# Side-chain substitutions in a nanobody against a KOW domain-containing protein

The starting design is a 120-residue nanobody modelled against the strands and loops of a eukaryotic KOW domain-containing protein. It meets the target with all three of its variable loops (CDRs) and part of its framework.

Target sequence: MHVKVGDTVKVISGNDKGKIGEVTTVMKHNSKIVVKDINLKTKHVKSREEDEQGRIIKIEAPIHSSNVMLYSKEKNVASRVGHKTLDNGKRVRYLLKTGEIIDSAENWKRAVKEKEKSTEVAAAA

Starting nanobody: QVQLQESGGGLVQPGGSLRLSCAASGFTISKNIMYWVRQAPEKGLEWVSTIDDQRGDTYYKDSVKGRFTVSRDNAKNTLYLQMNSLKPEDAAQYYCAAMITRGGKLREYRGQGTQVTVSS

Computed backbone of the complex, before any changes:
């Protein structure tokens, strides 16, 4: 899956084509994502209480990750993702068209996990 | 000190051509991702074209494909944008930019820009 929570994406197919939003949920098992303000569905939620009228809410329904590309808000371009190793040995995702690193929020979660693993190996050595 | 200096902008009629230049100093352009962005009045920055630091692969915004050509002269450390078949919608301030890796960090450097005006 080429997208992560926190990524800015542009919808490239479907009814929401051209819209831009932030990924709020990634569902790896079915390759679906939830993008803020994208694929909004009106739900009629019935009350289980005897005297309450049902309610209408809007929620973002999942879309397939193949329907989006990562997007640079600053440069207004959708781009495929490349990978590179920085001088400090970290692997990062970057936009092929602009070189922007896109691993801000997810990268420190992953880096903390990698640091903990490296510390355990160094301690055993 | 990293510096980028654009030149070659001007006034051109629709269908005309211009060649933009970007003289770079303080780094080697062939070892860094180089790109052009543009900005029309009251609009955000818009990516136009890139030449990468791997094999020199080029990428173009769809609306300029076949009309614009990005290139570089590594001996002169200069980036170019050949713009043909110019349209009124291409009028903008054009900026040369570099994404430079130092100390495990990528930083964007951008020049002052050069104005392209297209009018009949």
């Amino acid at each position: 899956m080429h997208v992560k929570v926190g990524d800015t994406v542009k919808v490239i197919s479907g009814n929401d084509k051209g819209k831009i939003g932030e990924v709020t949920t990634v569902m790896k098992h079915n390759s679906k994502i939830v993008v803020k303000d994208i694929n909004l569905k009106t739900k009629h939620v019935k009350s289980r209480e005897e005297d309450e009228q049902g309610r209408i809410i809007k929620i973002e329904a999942p879309i397939h990750s193949s329907n989006v590309m990562l997007y640079s808000k600053e440069k207004n371009v959708a781009s495929r993702v490349g990978h590179k190793t920085l001088d400090n040995g970290k692997r990062v995702r970057y936009l092929l068209k602009t070189g922007e690193i896109i691993d801000s929020a997810e990268n420190w979660k992953r880096a903390v996990k990698e640091k903990e693993k490296s510390t355990e190996v160094a301690a055993a050595a | 000190q990293v510096q980028l200096q654009e030149s070659g902008g001007g006034l051109v009629q629709p269908g005309g051509s211009l060649r933009l230049s970007c003289a770079a100093s303080g780094f080697t352009i062939s070892k860094n991702i180089m790109y052009w962005v543009r900005q029309a009045p009251e609009k955000g920055l818009e990516w136009v074209s890139t030449i990468d630091d791997q094999r020199g692969d080029t990428y173009y915004k769809d609306s300029v494909k076949g009309r614009f050509t990005v290139s570089r002269d590594n001996a002169k450390n200069t980036l170019y944008l050949q713009m043909n078949s110019l349209k009124p919608e291409d009028a903008a301030q054009y900026y040369c930019a570099a994404m430079i890796t130092r100390g495990g960090k990528l930083r964007e450097y951008r020049g002052q820009g050069t104005q392209v005006t297209v009018s009949s």

Numbering runs sequentially along each chain and follows no antibody scheme. The binder's Tyr35, Val37, Trp47 and Glu108 gather around target Lys75, while its Trp47, Thr50 and Tyr59 meet target Lys97. Binder Ile33 and Met99 rest against target Gly99, and binder Leu106 against target Ile101.

All structures and binding outcomes here are computed predictions, with none measured. Each mutant is compared with the baseline, the best design so far.

## 1. Thr50→Ile + Tyr59→Glu

Can Thr50→Ile + Tyr59→Glu be ordered without fear of losing binding? No, predicted binding drops, so the baseline stays.

Both CDR2 residues lie against target Lys97, and Thr50 also hydrogen-bonds to its backbone. Isoleucine has no hydroxyl and glutamate no ring, so either change could matter. The mutant has no reliable pose to clarify this.

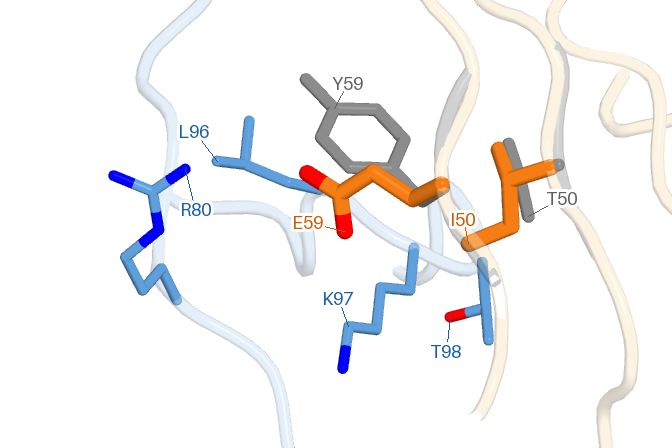
Thr50→Ile + Tyr59→Glu laid onto the earlier pose near target Arg80 and Lys97, with old side chains gray, new ones orange and target residues blue. Only one of the repeated predictions is pictured each time, with dashes for its possible hydrogen bonds; some don't hold up in repeat predictions, and the text doesn't count them.

## 2. Glu108→Asp

If the baseline acquires Glu108→Asp, which way does binding move? Downward, in the prediction, and the substitution is dropped.

Glu108 in CDR3 forms a salt bridge with target Lys75. Aspartate keeps the charge but is one carbon shorter, which suggests that reach matters, although the mutant's placement is uncertain.

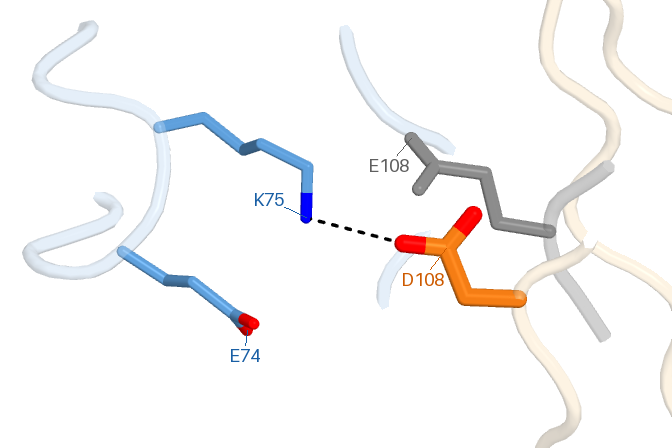
Glu108→Asp beside target Glu74 and Lys75.

## 3. Tyr35→Gln + Thr50→Tyr

Would a colleague be justified in ranking Tyr35→Gln + Thr50→Tyr below the baseline? Yes, it is predicted to bind more weakly and is set aside.

Tyr35 in CDR1 rests on target Lys75 and Thr98, while binder Thr50 holds target Lys97. Removing a ring from one site may cost packing, and adding one at the other may crowd it. No dependable pose emerges, and the two effects cannot be separated.

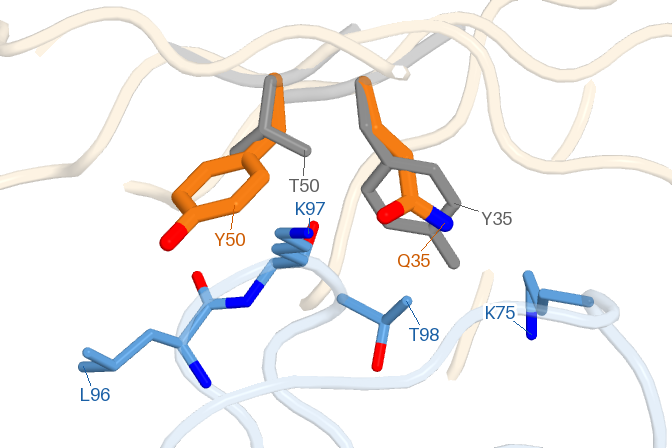
Tyr35→Gln + Thr50→Tyr overlaid on the earlier pose near target Lys75, Lys97 and Thr98.

## 4. Leu106→Val

With Leu106→Val swapped in, does the binder hold the target any differently? Yes, it is predicted to hold on better, and this becomes the baseline.

At this CDR3 position both side chains make hydrophobic contact with target Ile101. Elsewhere, the salt bridge from binder Asp53 to target Lys84 disappears. These contacts do not explain the gain.

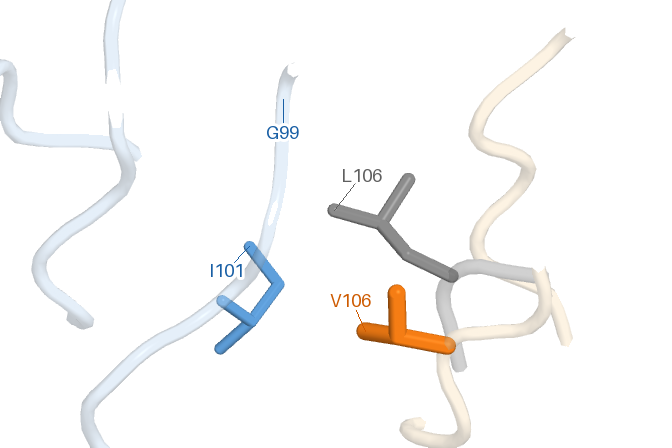
Leu106→Val beside target Gly99 and Ile101.

## 5. Gly103→Pro + Gly104→Glu

Is Gly103→Pro + Gly104→Glu any cause for concern? No, predicted binding is about the same, and the baseline keeps its glycines.

Both CDR3 glycines form backbone hydrogen bonds with target Asp87. In the mutant, Pro103 only grazes that residue, and Glu104 brushes target Leu86 and Asn88. The lost bonds seem to contribute little, unless something offsets them.

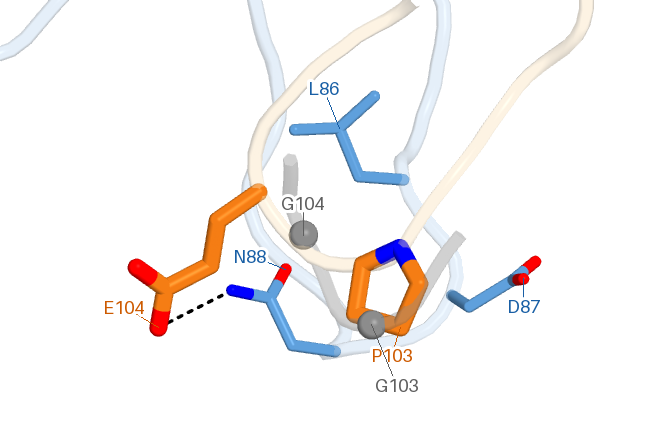
Gly103→Pro + Gly104→Glu beside target Leu86, Asp87 and Asn88.

## 6. Glu108→Arg

Is Glu108→Arg safe to order, as far as binding goes? No, predicted binding falls sharply, so Glu108 stays.

The glutamate pairs with target Lys75 despite lying near the like charge of target Glu74. Arginine might suit Glu74, but it would face Lys75 with a positive charge. The mutant cannot be placed reliably, and losing the salt bridge is a likely reason.

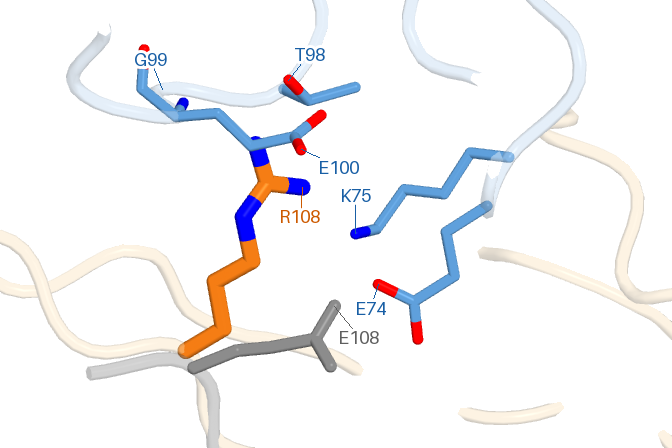
Glu108→Arg laid onto the earlier pose near target Glu74, Lys75 and Glu100.

## 7. Glu108→Tyr

Suppose the baseline takes on Glu108→Tyr: where does binding go? Far downward, by prediction, and the baseline stands.

Tyrosine would remove any repulsion from target Glu74, but also the salt bridge to target Lys75. There is no trustworthy pose, though the result suggests that a neutral ring cannot stand in for the charge pair.

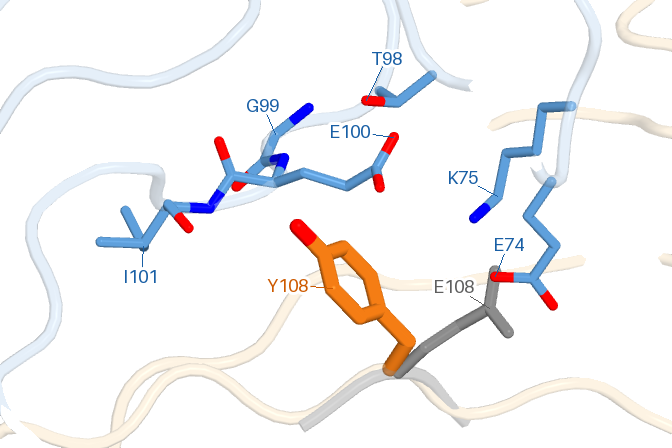
Glu108→Tyr overlaid on the earlier pose near target Glu74, Lys75 and Ile101.

## 8. Thr50→His + Glu108→Tyr

Would a colleague be justified in placing Thr50→His + Glu108→Tyr below the baseline? Yes, modelled binding is far weaker, and neither substitution is kept.

The pair replaces the binder's partners for target Lys97 and Lys75, and no clear pose results. Glu108→Tyr is already very costly alone, so this says little about histidine at position 50.

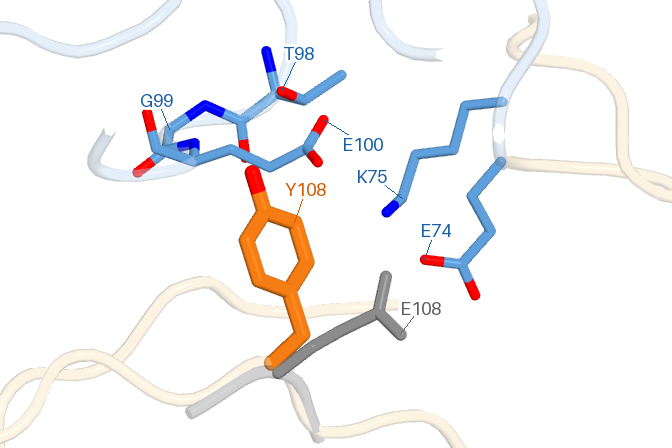
The Glu108→Tyr substitution of this pair, laid onto the earlier pose near target Glu74 and Lys75.

## 9. Met99→Asn

Does swapping in Met99→Asn alter the binder's hold? Yes, the predicted hold is stronger, and Asn99 joins Val106 in the baseline.

Asparagine keeps this CDR3 position against target Gly99 and Glu100 and adds a hydrogen bond to the backbone of target Thr98. Binder Ile33 also gains contact with Thr98. An amide plausibly suits this exposed loop backbone better than a nonpolar methionine does.

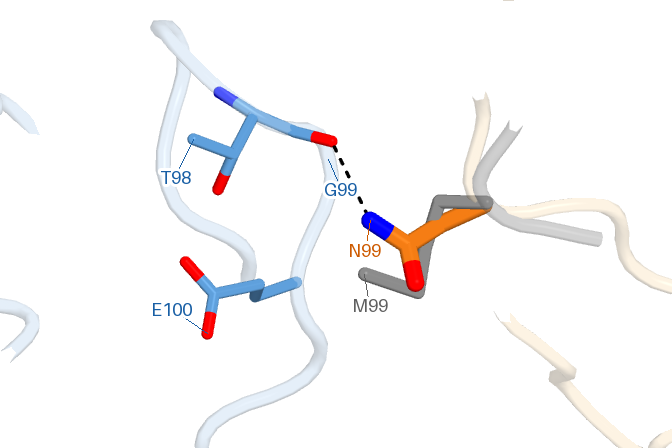
Met99→Asn beside target Thr98, Gly99 and Glu100.

## 10. Ile33→His

Should Ile33→His worry a designer? Yes, binding is predicted to worsen greatly, so Ile33 remains.

In CDR1, Ile33 lies against target Tyr94, Thr98 and Gly99. Histidine keeps Tyr94 and Gly99 and hydrogen-bonds to the target backbone at Leu96 and Gly99. Binder Trp47 gains contact with target Thr98, while binder Asn99 gains a bond to target Gly99 but leaves Glu100.

Burying a polar ring or shifting Asn99 may be costly, but the contacts do not settle the cause. Extra hydrogen bonds need not make a better design.

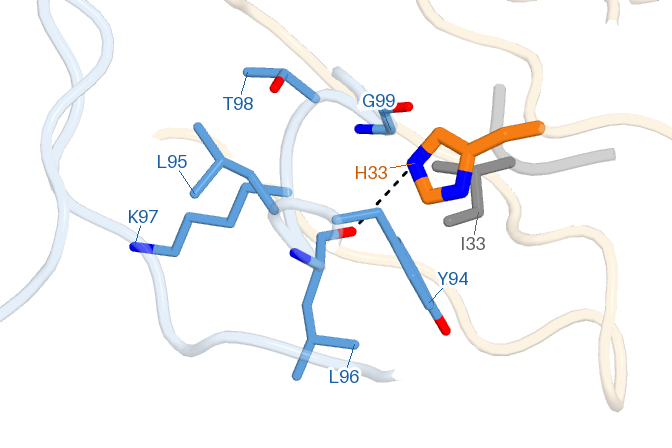
Ile33→His beside the target stretch from Tyr94 to Gly99.

## 11. Asn99→Glu

Can Asn99→Glu be ordered with binding expected to survive intact? No, predicted binding drops steeply, and Asn99 is retained.

Asn99 bonds to the backbone of target Thr98 and sits against target Glu100. A glutamate side chain cannot donate a hydrogen bond and would bring like charges together. Both are plausible penalties, though the mutant's pose is unresolved.

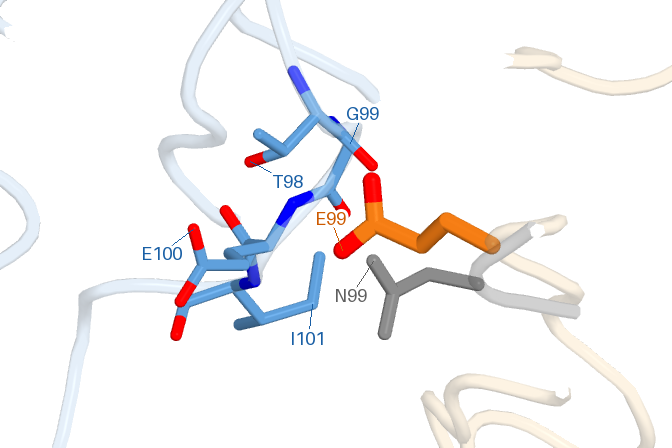
Asn99→Glu laid onto the earlier pose near target Thr98, Gly99 and Glu100.

## 12. Thr50→Asn + Gly104→Ser

If the baseline acquires Thr50→Asn + Gly104→Ser, which way does binding move? Upward, in the prediction, and both substitutions are carried forward.

Asn50 stays against target Lys97 but lacks threonine's hydrogen bond to its backbone. Ser104 settles on target Asn88, where the baseline's glycine only skims the loop. Binder Leu45 gains contact with target Glu74 and binder Thr101 bonds to target Lys84, while binder Gly103 loses its bond to target Asp87. The gain may come from this broader adjustment, and neither substitution can be credited alone.

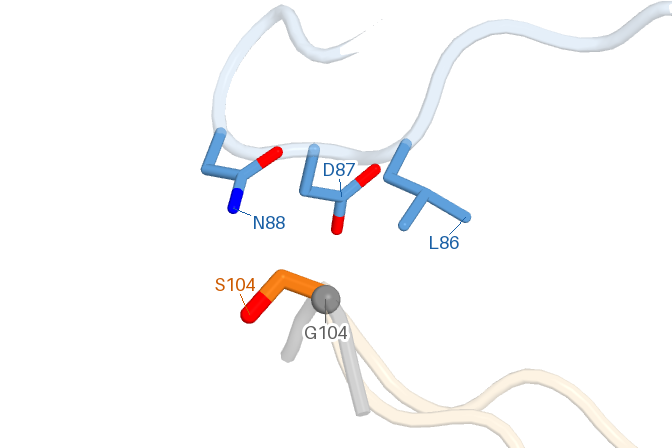
The Gly104→Ser substitution of this pair, beside target Leu86, Asp87 and Asn88.

## 13. Val106→Tyr

Would a colleague be justified in rating Val106→Tyr below the baseline? No, predicted binding is comparable, and Val106 stays.

Tyrosine rests on target Ile101 as valine does, although binder Leu45 loses its backbone hydrogen bond to target Asn76. Since a large ring is tolerated, small size alone cannot explain valine's advantage over leucine.

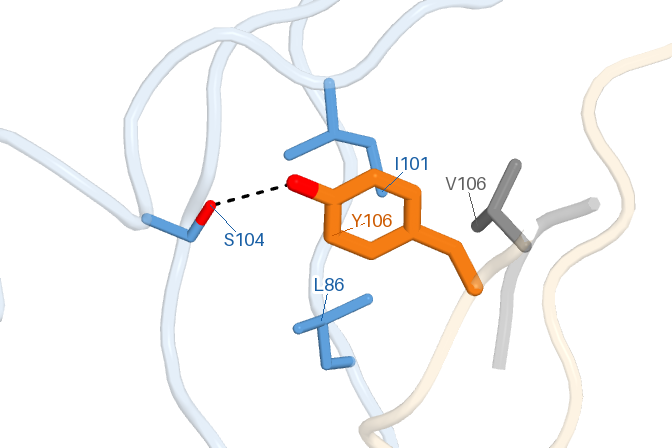
Val106→Tyr beside target Leu86 and Ile101.

## 14. Tyr59→Trp + Ser104→Tyr

With Tyr59→Trp + Ser104→Tyr swapped in, is the hold any different? Not really: modelled binding is about level, and the baseline is unchanged.

In this baseline Tyr59 only brushes target Arg80, and tryptophan finds no consistent partner. Tyr104 lies against target Asn88, as serine does. Both positions appear peripheral enough to accept extra bulk.

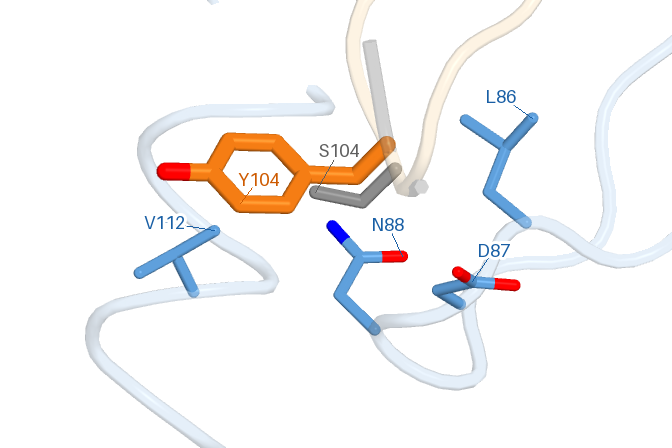
The Ser104→Tyr substitution of this pair, beside target Leu86, Asp87 and Asn88.

## 15. Asn99→Ser

Is there reason for concern about Asn99→Ser? Yes, predicted binding is much poorer, so asparagine stays.

Serine keeps the bond to target Thr98 and the contact with target Gly99, but no longer reaches target Glu100. Binder Leu45 also leaves target Glu74. New hydrogen bonds from binder Asn50 and Gln54, to target Leu96 and Tyr94 respectively, do not compensate. Position 99 seems to do best with packing and a hydrogen bond together.

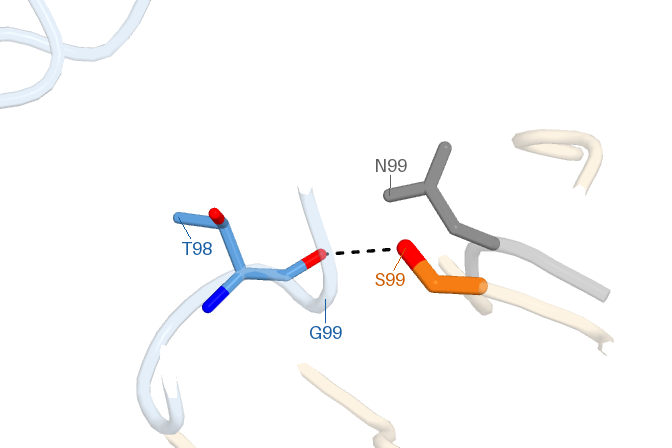
Asn99→Ser near target Thr98 and Gly99, with the old binder laid onto the new pose.

## 16. Tyr35→Arg + Glu108→Asn

Can Tyr35→Arg + Glu108→Asn be ordered without risk to binding? No, a large loss is predicted, and the pair is discarded.

Both original residues engage target Lys75, one by packing and one by charge. The mutant removes the acid and would put a positive charge near the lysine. Either could be harmful, and no reliable pose is available to distinguish them.

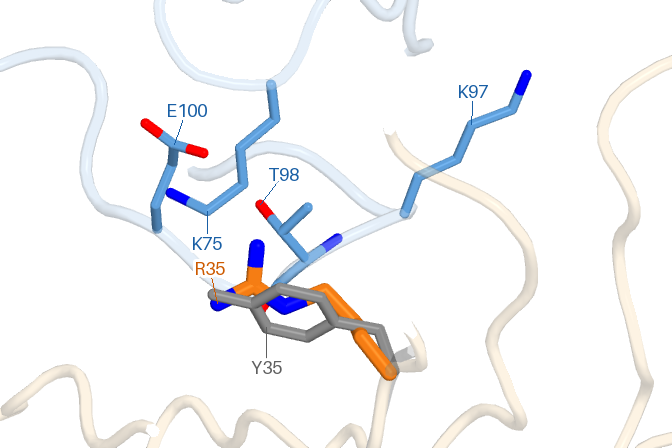
The Tyr35→Arg substitution of this pair, overlaid on the earlier pose near target Lys75 and Thr98.

## 17. Asn50→Gln

Suppose the baseline takes on Asn50→Gln: where does binding go? Far downward, by prediction, so Asn50 remains.

Asn50 fits against target Lys97, and glutamine carries the same amide one carbon farther out. The mutant's placement is uncertain, but a tight space would be consistent with this result and with the paired mutants carrying isoleucine, tyrosine or histidine here.

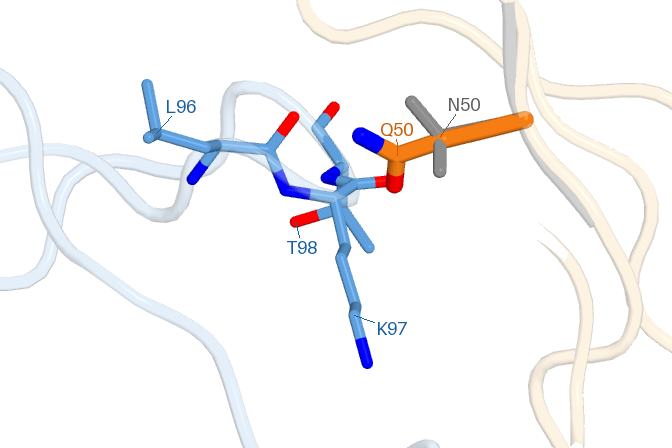
Asn50→Gln laid onto the earlier pose near target Leu96, Lys97 and Thr98.

## What this target wants from a binder

The best design is mutant 12, which differs from the start by Thr50→Asn + Met99→Asn + Gly104→Ser + Leu106→Val. Its predicted binding is far better than the start's, with moderate confidence in the modelled interface.

Final nanobody: QVQLQESGGGLVQPGGSLRLSCAASGFTISKNIMYWVRQAPEKGLEWVSNIDDQRGDTYYKDSVKGRFTVSRDNAKNTLYLQMNSLKPEDAAQYYCAANITRGSKVREYRGQGTQVTVSS

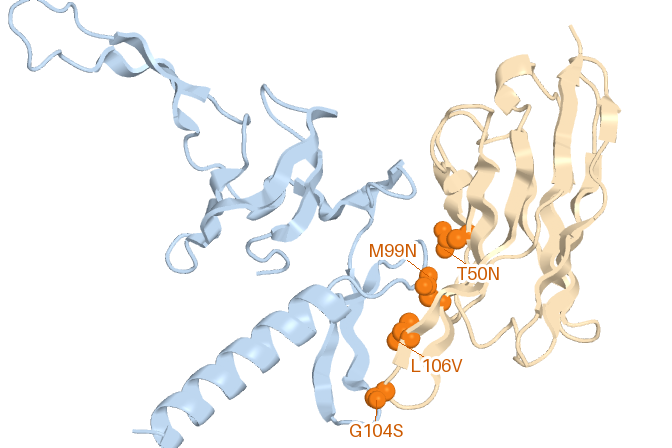
The whole final complex, with the target pale blue, the binder pale orange and the side chains that differ from the start as orange spheres.

The predictions favor a binder built around target Lys75 and the target loop from Leu96 to Ile101. Lys75 is best met by glutamate at binder position 108, supported by binder Tyr35, Val37 and Trp47, though none of those three is varied alone. Along the loop, the favored binder residues are a nonpolar isoleucine at 33, a compact asparagine or threonine at 50, and an asparagine at 99 that both packs and bonds to the backbone. Valine or tyrosine serves at 106, while binder positions 59, 103 and 104 appear more permissive.

The predictions disfavor shortening, neutralizing or reversing the acidic side chain at 108. They also count against longer or bulkier residues at 50, histidine at 33, and glutamate or serine at 99.